Engineer: A phenylalanine sits on a helix in the middle of this site, with a tyrosine beside it. The target is a lysozyme inhibitor LprI family protein from Marinobacter, possibly one domain of it: MNICTGEMLKFYEEQLSRLYLVQMNHLQTESRKTLFREAQNAWESFRDKDCLYSVGKRENSGSIWPAAQNACLAERTKSRVEQLEAYVACRENGCPY

The starting design is an 81-residue minibinder: SKEEEKKLLKKLEEALKSEDFSFEKLREIIEKHPVNTYMAIRAVAFIFDYLFEQGMTKEDLKKLKELQKVLDKKAEEYAKQ

The two are predicted to dock like this:
Amino acid sequence: MNICTGEMLKFYEEQLSRLYLVQMNHLQTESRKTLFREAQNAWESFRDKDCLYSVGKRENSGSIWPAAQNACLAERTKSRVEQLEAYVACRENGCPY
Amino acid sequence: SKEEEKKLLKKLEEALKSEDFSFEKLREIIEKHPVNTYMAIRAVAFIFDYLFEQGMTKEDLKKLKELQKVLDKKAEEYAKQ
């Protein structure tokens, strides 16, 4: 049986958690760790609220809403994974982290 | 390096698109390629993205998670160098 949007969301959340730990372990100061933690918390709160707002009830069918919500969350989480991949890739002089 | 990352992803893409695709072929590519932690995470995400669009099954996801363990082991060994 093919996987659903909920499983897709879970997968991207797992990848995001892995990247978060990699970057957190790289950061040298508590100040930088705090900034990153707070940014990630703010992003997660924004993702959740924005998907609630944007997905709303476009169709008069409650049965599709959980899949639409998970698809929104998965897409936003995938985008954040890509951002964290860029953070982790930056290990040269001149990197702001 | 970014060059090694590009080489790995290109090999994985070619294997994924082949008519005789198998997870064993992906494993063979990974075992022969240098893999750091970033590349391991990137490779798993890349394979997942491709297979999901093709109608990824729960069995496929299980095999991908097994492949992730291989990538993570290689990344761990790479970090010791």
């Amino acid at each position: 049986m093919n996987i659903c949007t909920g499983e897709m969301l879970k997968f991207y959340e797992e990848q995001l958690s892995r990247l978060y730990l990699v970057q957190m372990n790289h950061l040298q100061t508590e100040s930088r760790k705090t900034l990153f933690r707070e940014a990630q918390n703010a992003w997660e709160s924004f993702r959740d609220k924005d998907c609630l707002y944007s997905v709303g009830k476009r169709e008069n069918s409650g049965s599709i809403w959980p899949a639409a919500q998970n698809a929104c969350l998965a897409e936003r989480t995938k985008s954040r994974v890509e951002q964290l991949e860029a953070y982790v890739a930056c290990r040269e002089n001149g990197c702001p982290y | 390096s970014k060059e090694e990352e590009k080489k790995l992803l290109k090999k994985l893409e070619e294997a994924l698109k082949s008519e005789d695709f198998s997870f064993e072929k992906l494993r063979e590519i990974i075992e022969k390629h240098p893999v750091n932690t970033y590349m391991a995470i990137r490779a798993v995400a890349f394979i997942f993205d491709y297979l999901f669009e093709q109608g990824m099954t729960k069995e496929d996801l299980k095999k991908l998670k097994e492949l992730q363990k291989v990538l993570d082991k290689k990344a761990e060994e790479y970090a010791k160098q």

Analyst: All structures and outcomes here come from computational prediction, not laboratory measurement. Mutated residues belong to the binder, and the partners they touch belong to the target.

Engineer: Take Y38L, V44I and D49E, on binder helix 3. Y38 rests against E85, V88 and A89, V44 touches F11, and D49 bonds to Y12 and K78.

Analyst: The modelled interface improves, so this becomes the template. L38 keeps the tyrosine's partners, I44 only grazes the target, and E49 keeps its bonds while also leaning on Y12. The credit can't be divided.

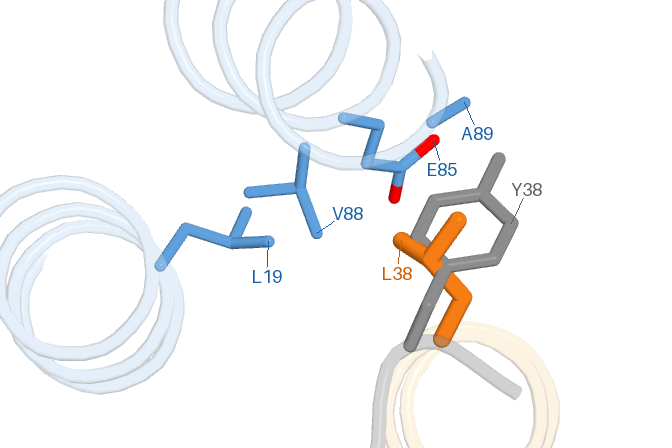
Y38L near target L19, E85, V88 and A89, with the old side chain gray, the new one orange and target residues blue. Each close-up shows one of several predicted models, with close polar atoms joined by dashes; the text goes by what most predictions agree on, which may be fewer bonds.

Engineer: What about E49D with Q68F? E49 pairs with K78 and Y12, while Q68, on helix 4, hydrogen-bonds to Q15 and lies against R18.

Analyst: They are predicted to weaken binding sharply. D49 retains both bonds, but F68 turns to F11. Losing the glutamine's polar contact is the likelier cause.

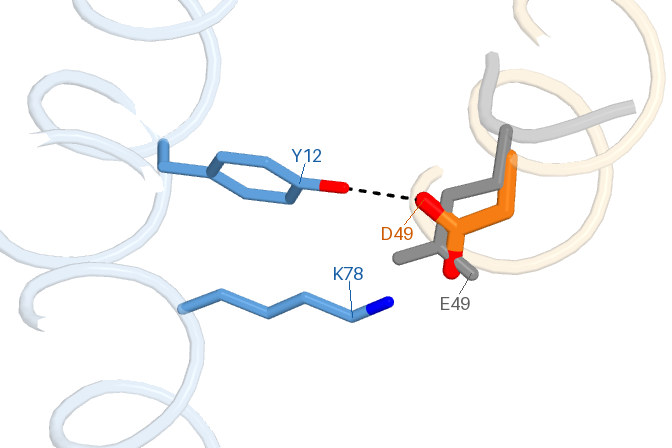
E49D with target Y12 and K78.

Engineer: And L38I with M56L? L38 covers E85, V88 and A89, and M56, in a loop, meets I3 through both backbone and side chain.

Analyst: The modelled interface deteriorates badly. L56 preserves those contacts, while I38 loses A89. Branching near the backbone may fit poorly, though either mutation could be responsible.

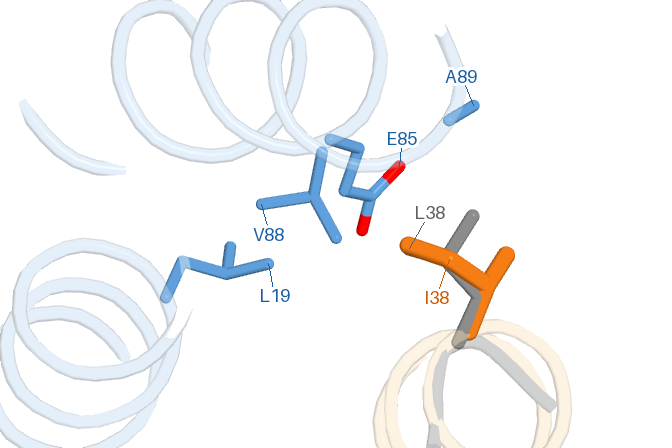
L38I with target E85, V88 and A89.

Engineer: Next are R42Y and F48Y. R42 forms a salt bridge with E85, and F48 nestles among I3, M8 and F11.

Analyst: Predicted binding diminishes greatly. Y42 touches E85 without the charge pairing, and Y48 trades M8 for Y12. A hydroxyl may be unwelcome in that greasy patch.

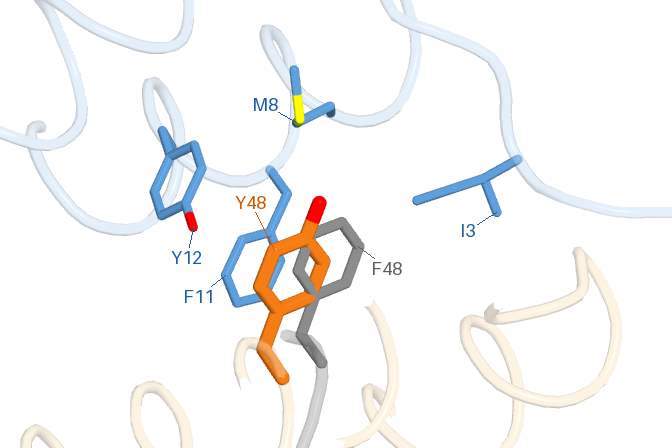
F48Y with target I3, M8, F11 and Y12.

Engineer: Suppose L38Y joins Q68F, changing the residue against E85, V88 and A89 and the one against Q15 and R18.

Analyst: Binding is predicted to weaken severely, and no reliable bound arrangement emerges. The starting design accommodates Y38, so suspicion falls on F68.

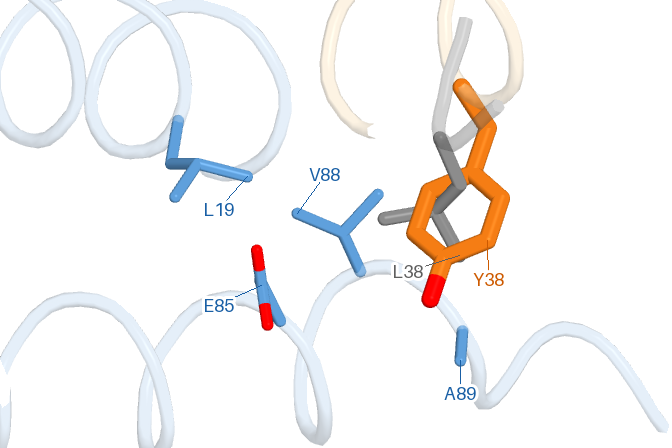
L38Y with target E85, V88 and A89.

Engineer: How about I44S and F48L? I44 brushes F11, Q15 and R18, and F48 sits against I3, M8 and F11.

Analyst: The modelled interface deteriorates. S44 makes only glancing contact, and L48 no longer reaches I3. The smaller side chains probably leave the hydrophobic surface less well covered.

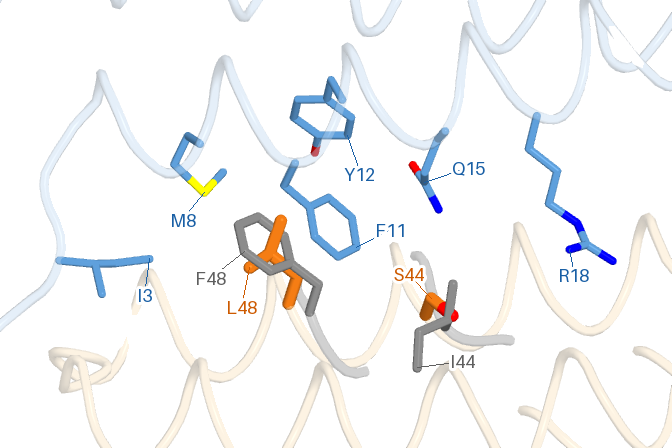
F48L and I44S with target I3, M8, F11 and Q15.

Engineer: Now E49Q and L61W. E49 bonds to Y12 and K78, while L61, on helix 4, skims I3 and E7.

Analyst: Predicted binding is essentially unchanged, and the template stays. Q49 gives up both bonds, while W61 settles against I3 and F11. Added packing may offset the polar loss.

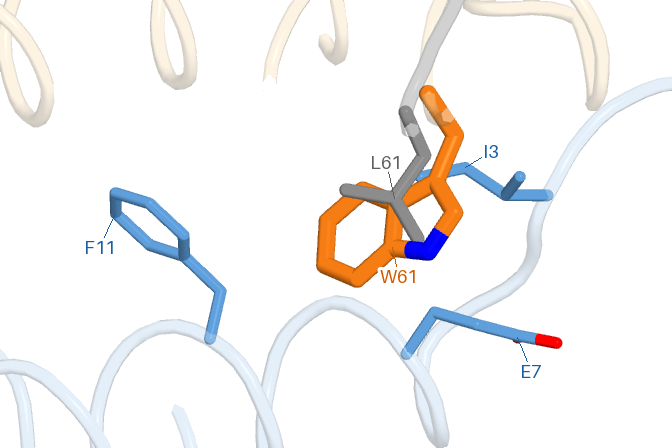
L61W with target I3, E7 and F11.

Engineer: Consider E49D, L64F and Q68L. E49 holds Y12 and K78, L64 hardly reaches F11, and Q68 engages Q15 and R18.

Analyst: This variant is predicted to diminish binding steeply. D49 keeps its bonds and F64 presses on F11, but L68 cannot hydrogen-bond to Q15. That again suggests position 68 needs polarity.

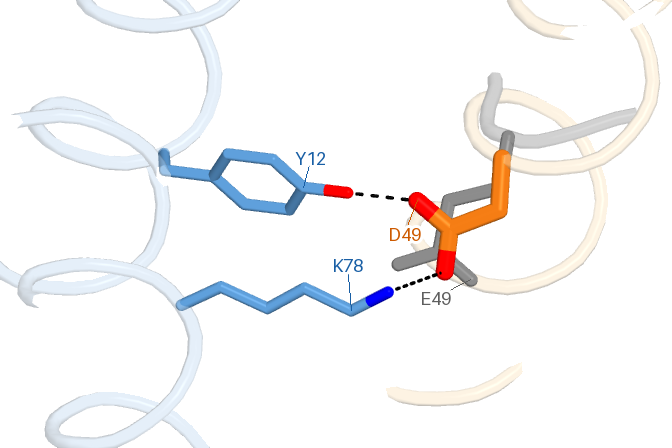
E49D with target Y12 and K78.

Engineer: What of F48W, F52Y and Q68H? F48 touches I3, M8 and F11, F52 touches I3, C4 and M8, and Q68 meets Q15 and R18.

Analyst: Weaker binding is predicted. W48 adds E7, Y52 loses C4, and H68 hydrogen-bonds to Q15 and R18. These contacts don't readily explain the decline.

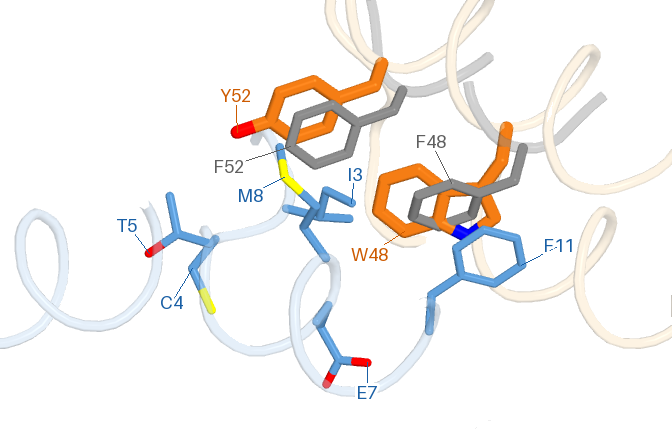
F48W and F52Y with target I3, C4, E7, M8 and F11.

Engineer: Then F48I with E49K, altering the ring against I3, M8 and F11 and the acid paired with K78?

Analyst: The modelled interface deteriorates drastically, leaving no trustworthy placement of the binder. Plausibly isoleucine cannot replace the ring's broad surface, and lysine repels the target's K78.

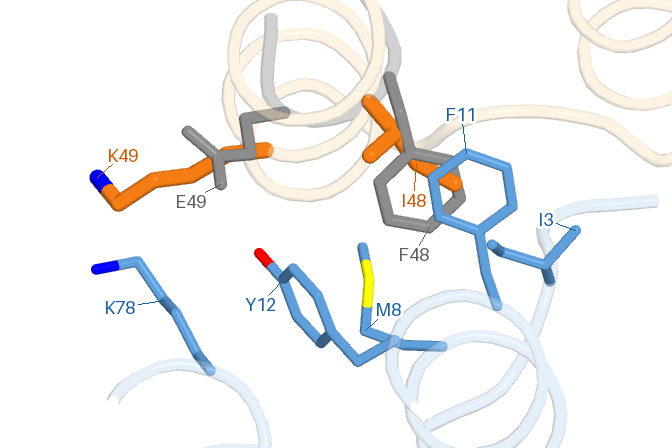
F48I and E49K with target I3, M8, F11, Y12 and K78.

Engineer: How do A45G and E49D fare? A45, on helix 3, rests on F11, and E49 bonds to Y12 and K78.

Analyst: They are predicted to boost binding, and both enter the template. G45 scarcely touches F11, D49 keeps both bonds, and binder I41 now lies against R18. The cause is unclear, but aspartate looks less likely to explain the earlier losses.

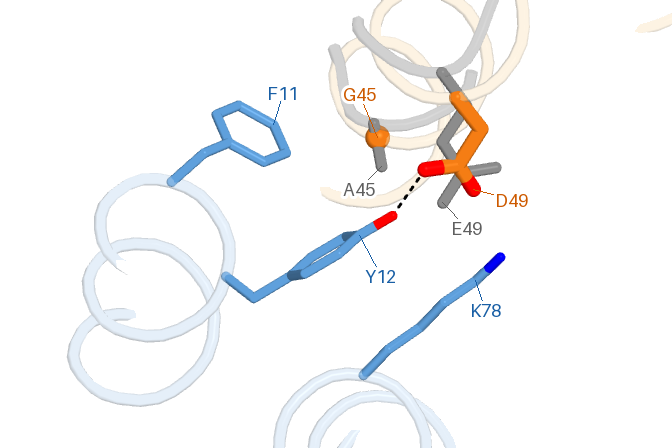
E49D and A45G with target F11, Y12 and K78.

Engineer: Next come K11E and G45I. The binder's K11, on helix 1, has no lasting target contact, and G45 only grazes the target's F11.

Analyst: Binding is predicted to strengthen, making this the template. I45 lies against F11 and Q15, and binder Q68 gains hydrogen bonds to E14 and Q15. Filling the space beside F11 probably helps, although binder E11, still without a steady contact, could contribute indirectly.

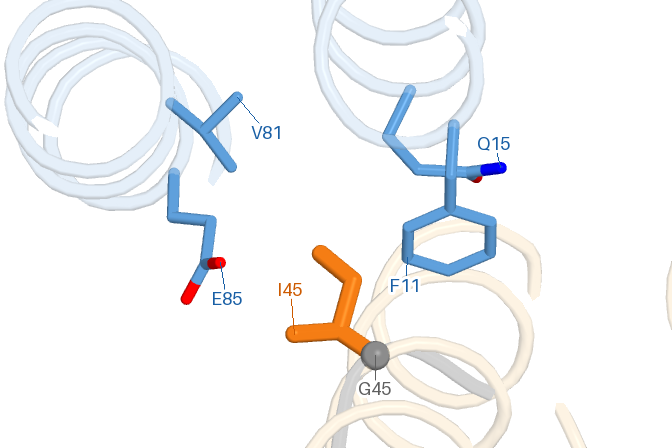
G45I with target F11, Q15, V81 and E85.

Engineer: And L38V with R42Y? L38 spans E85, V88 and A89, and R42 pairs with E85.

Analyst: The modelled interface holds level, so neither is kept. V38 touches only V88, while Y42 leans on E85 and hydrogen-bonds to its backbone. That may compensate for the lost salt bridge.

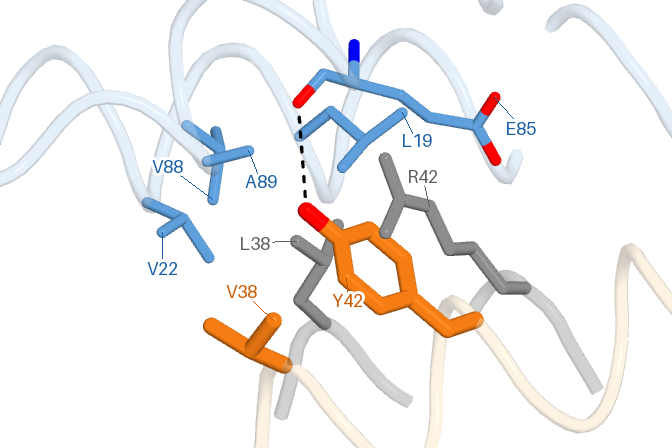
L38V and R42Y with target E85, V88 and A89.

Engineer: What about D49G and L61F? D49 bonds to Y12 and K78, and L61 now rests on I3 and E7.

Analyst: No real change in binding is predicted, and the template stands. G49 loses both bonds and F61 keeps only I3. The acid appears dispensable, at least in this combination.

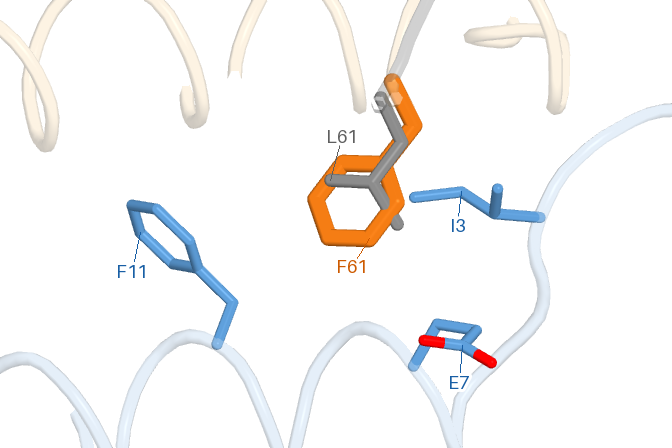
L61F with target I3, E7 and F11.

Engineer: Take L38G and F48W. L38 covers E85, V88 and A89, while F48 contacts I3, M8, F11 and Y12.

Analyst: The pair is predicted to diminish binding. G38 loses its hold on the target, whereas W48 keeps its partners and hydrogen-bonds to Y12. The uncovered patch may be the cost, or tryptophan may be too bulky.

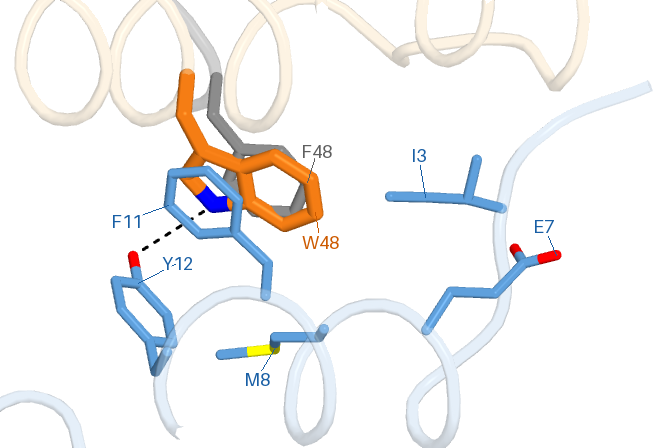
F48W with target I3, M8, F11 and Y12.

Engineer: And F48Y with D49N? F48 lies among I3, M8, F11 and Y12, and D49 bonds to Y12 and K78.

Analyst: Here the modelled interface deteriorates. Y48 loses I3 and M8, and N49 keeps only the Y12 bond. Since an earlier variant tolerates glycine at 49, tyrosine is the stronger suspect.

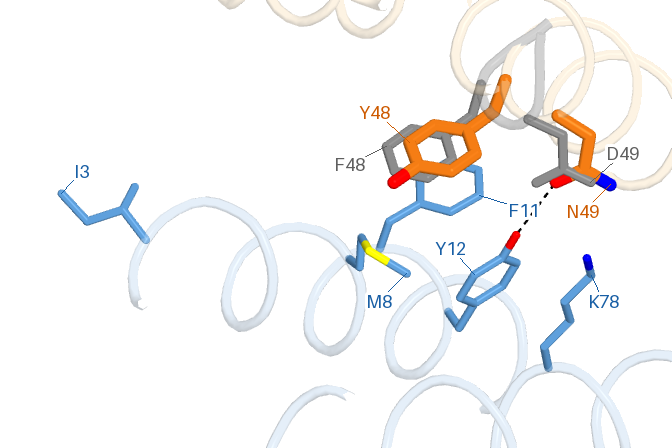
F48Y and D49N with target I3, M8, F11, Y12 and K78.

Engineer: What happens with L38Y and I41F? L38 touches E85, V88 and A89, and I41 sits against R18 and L19.

Analyst: Predicted binding stays about the same, so the template remains. F41 extends to V22, but Y38 loses V88 and binder R42 loses its salt bridge. These changes may cancel.

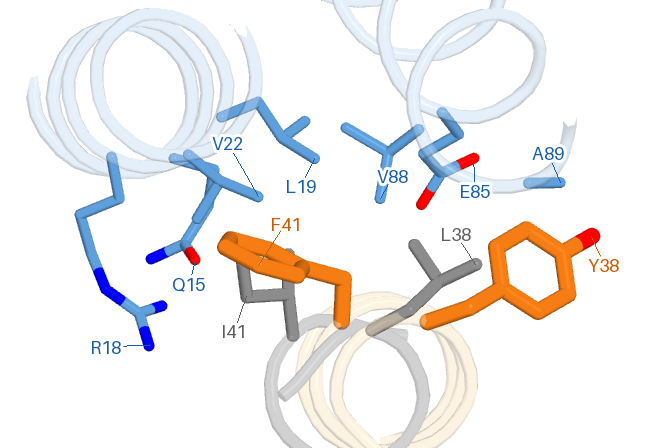
I41F and L38Y with target R18, L19, V22, E85, V88 and A89.

Engineer: Which design comes out best overall?

Analyst: The template carrying K11E, Y38L, V44I and A45I, with position 49 back at aspartate. Its modelled interface is confident, and it is predicted to bind far more strongly than the start: SKEEEKKLLKELEEALKSEDFSFEKLREIIEKHPVNTLMAIRAIIFIFDYLFEQGMTKEDLKKLKELQKVLDKKAEEYAKQ

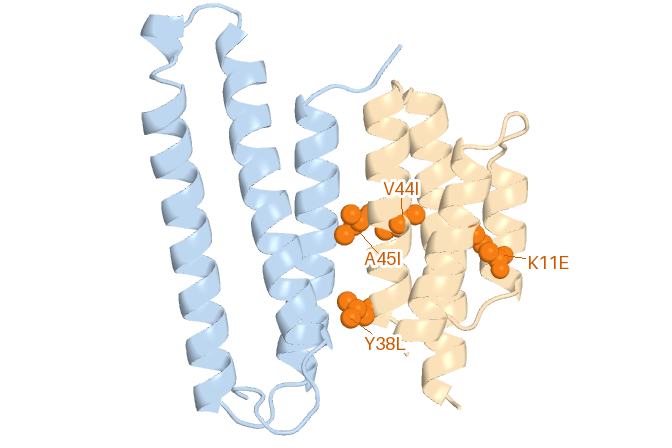
The final complex, with the target pale blue, the binder pale orange and side chains that differ from the start as orange spheres.

Engineer: So what does this target want?

Analyst: The predictions favor hydrophobic cover over the target's I3, M8, F11 and Y12, centred on binder F48 and flanked by I45 and F52. Every variant replacing F48 loses ground, though each carries other mutations too. Leucine at 38 suits the V88 and A89 patch, with valine or tyrosine tolerated in some combinations, and a hydrophobic residue at 41 covers L19.

Around that core, they favor glutamine at 68, facing Q15 and R18. The binder's loop pairs its backbone with the target's M1 and I3, and binder D72 pairs with R18. The salt bridges from binder R42 and D49 appear negotiable. The choices to avoid, all inferred from combined mutations, are hydrophobic residues at 68, replacements for F48, lysine at 49, and glycine or isoleucine at 38.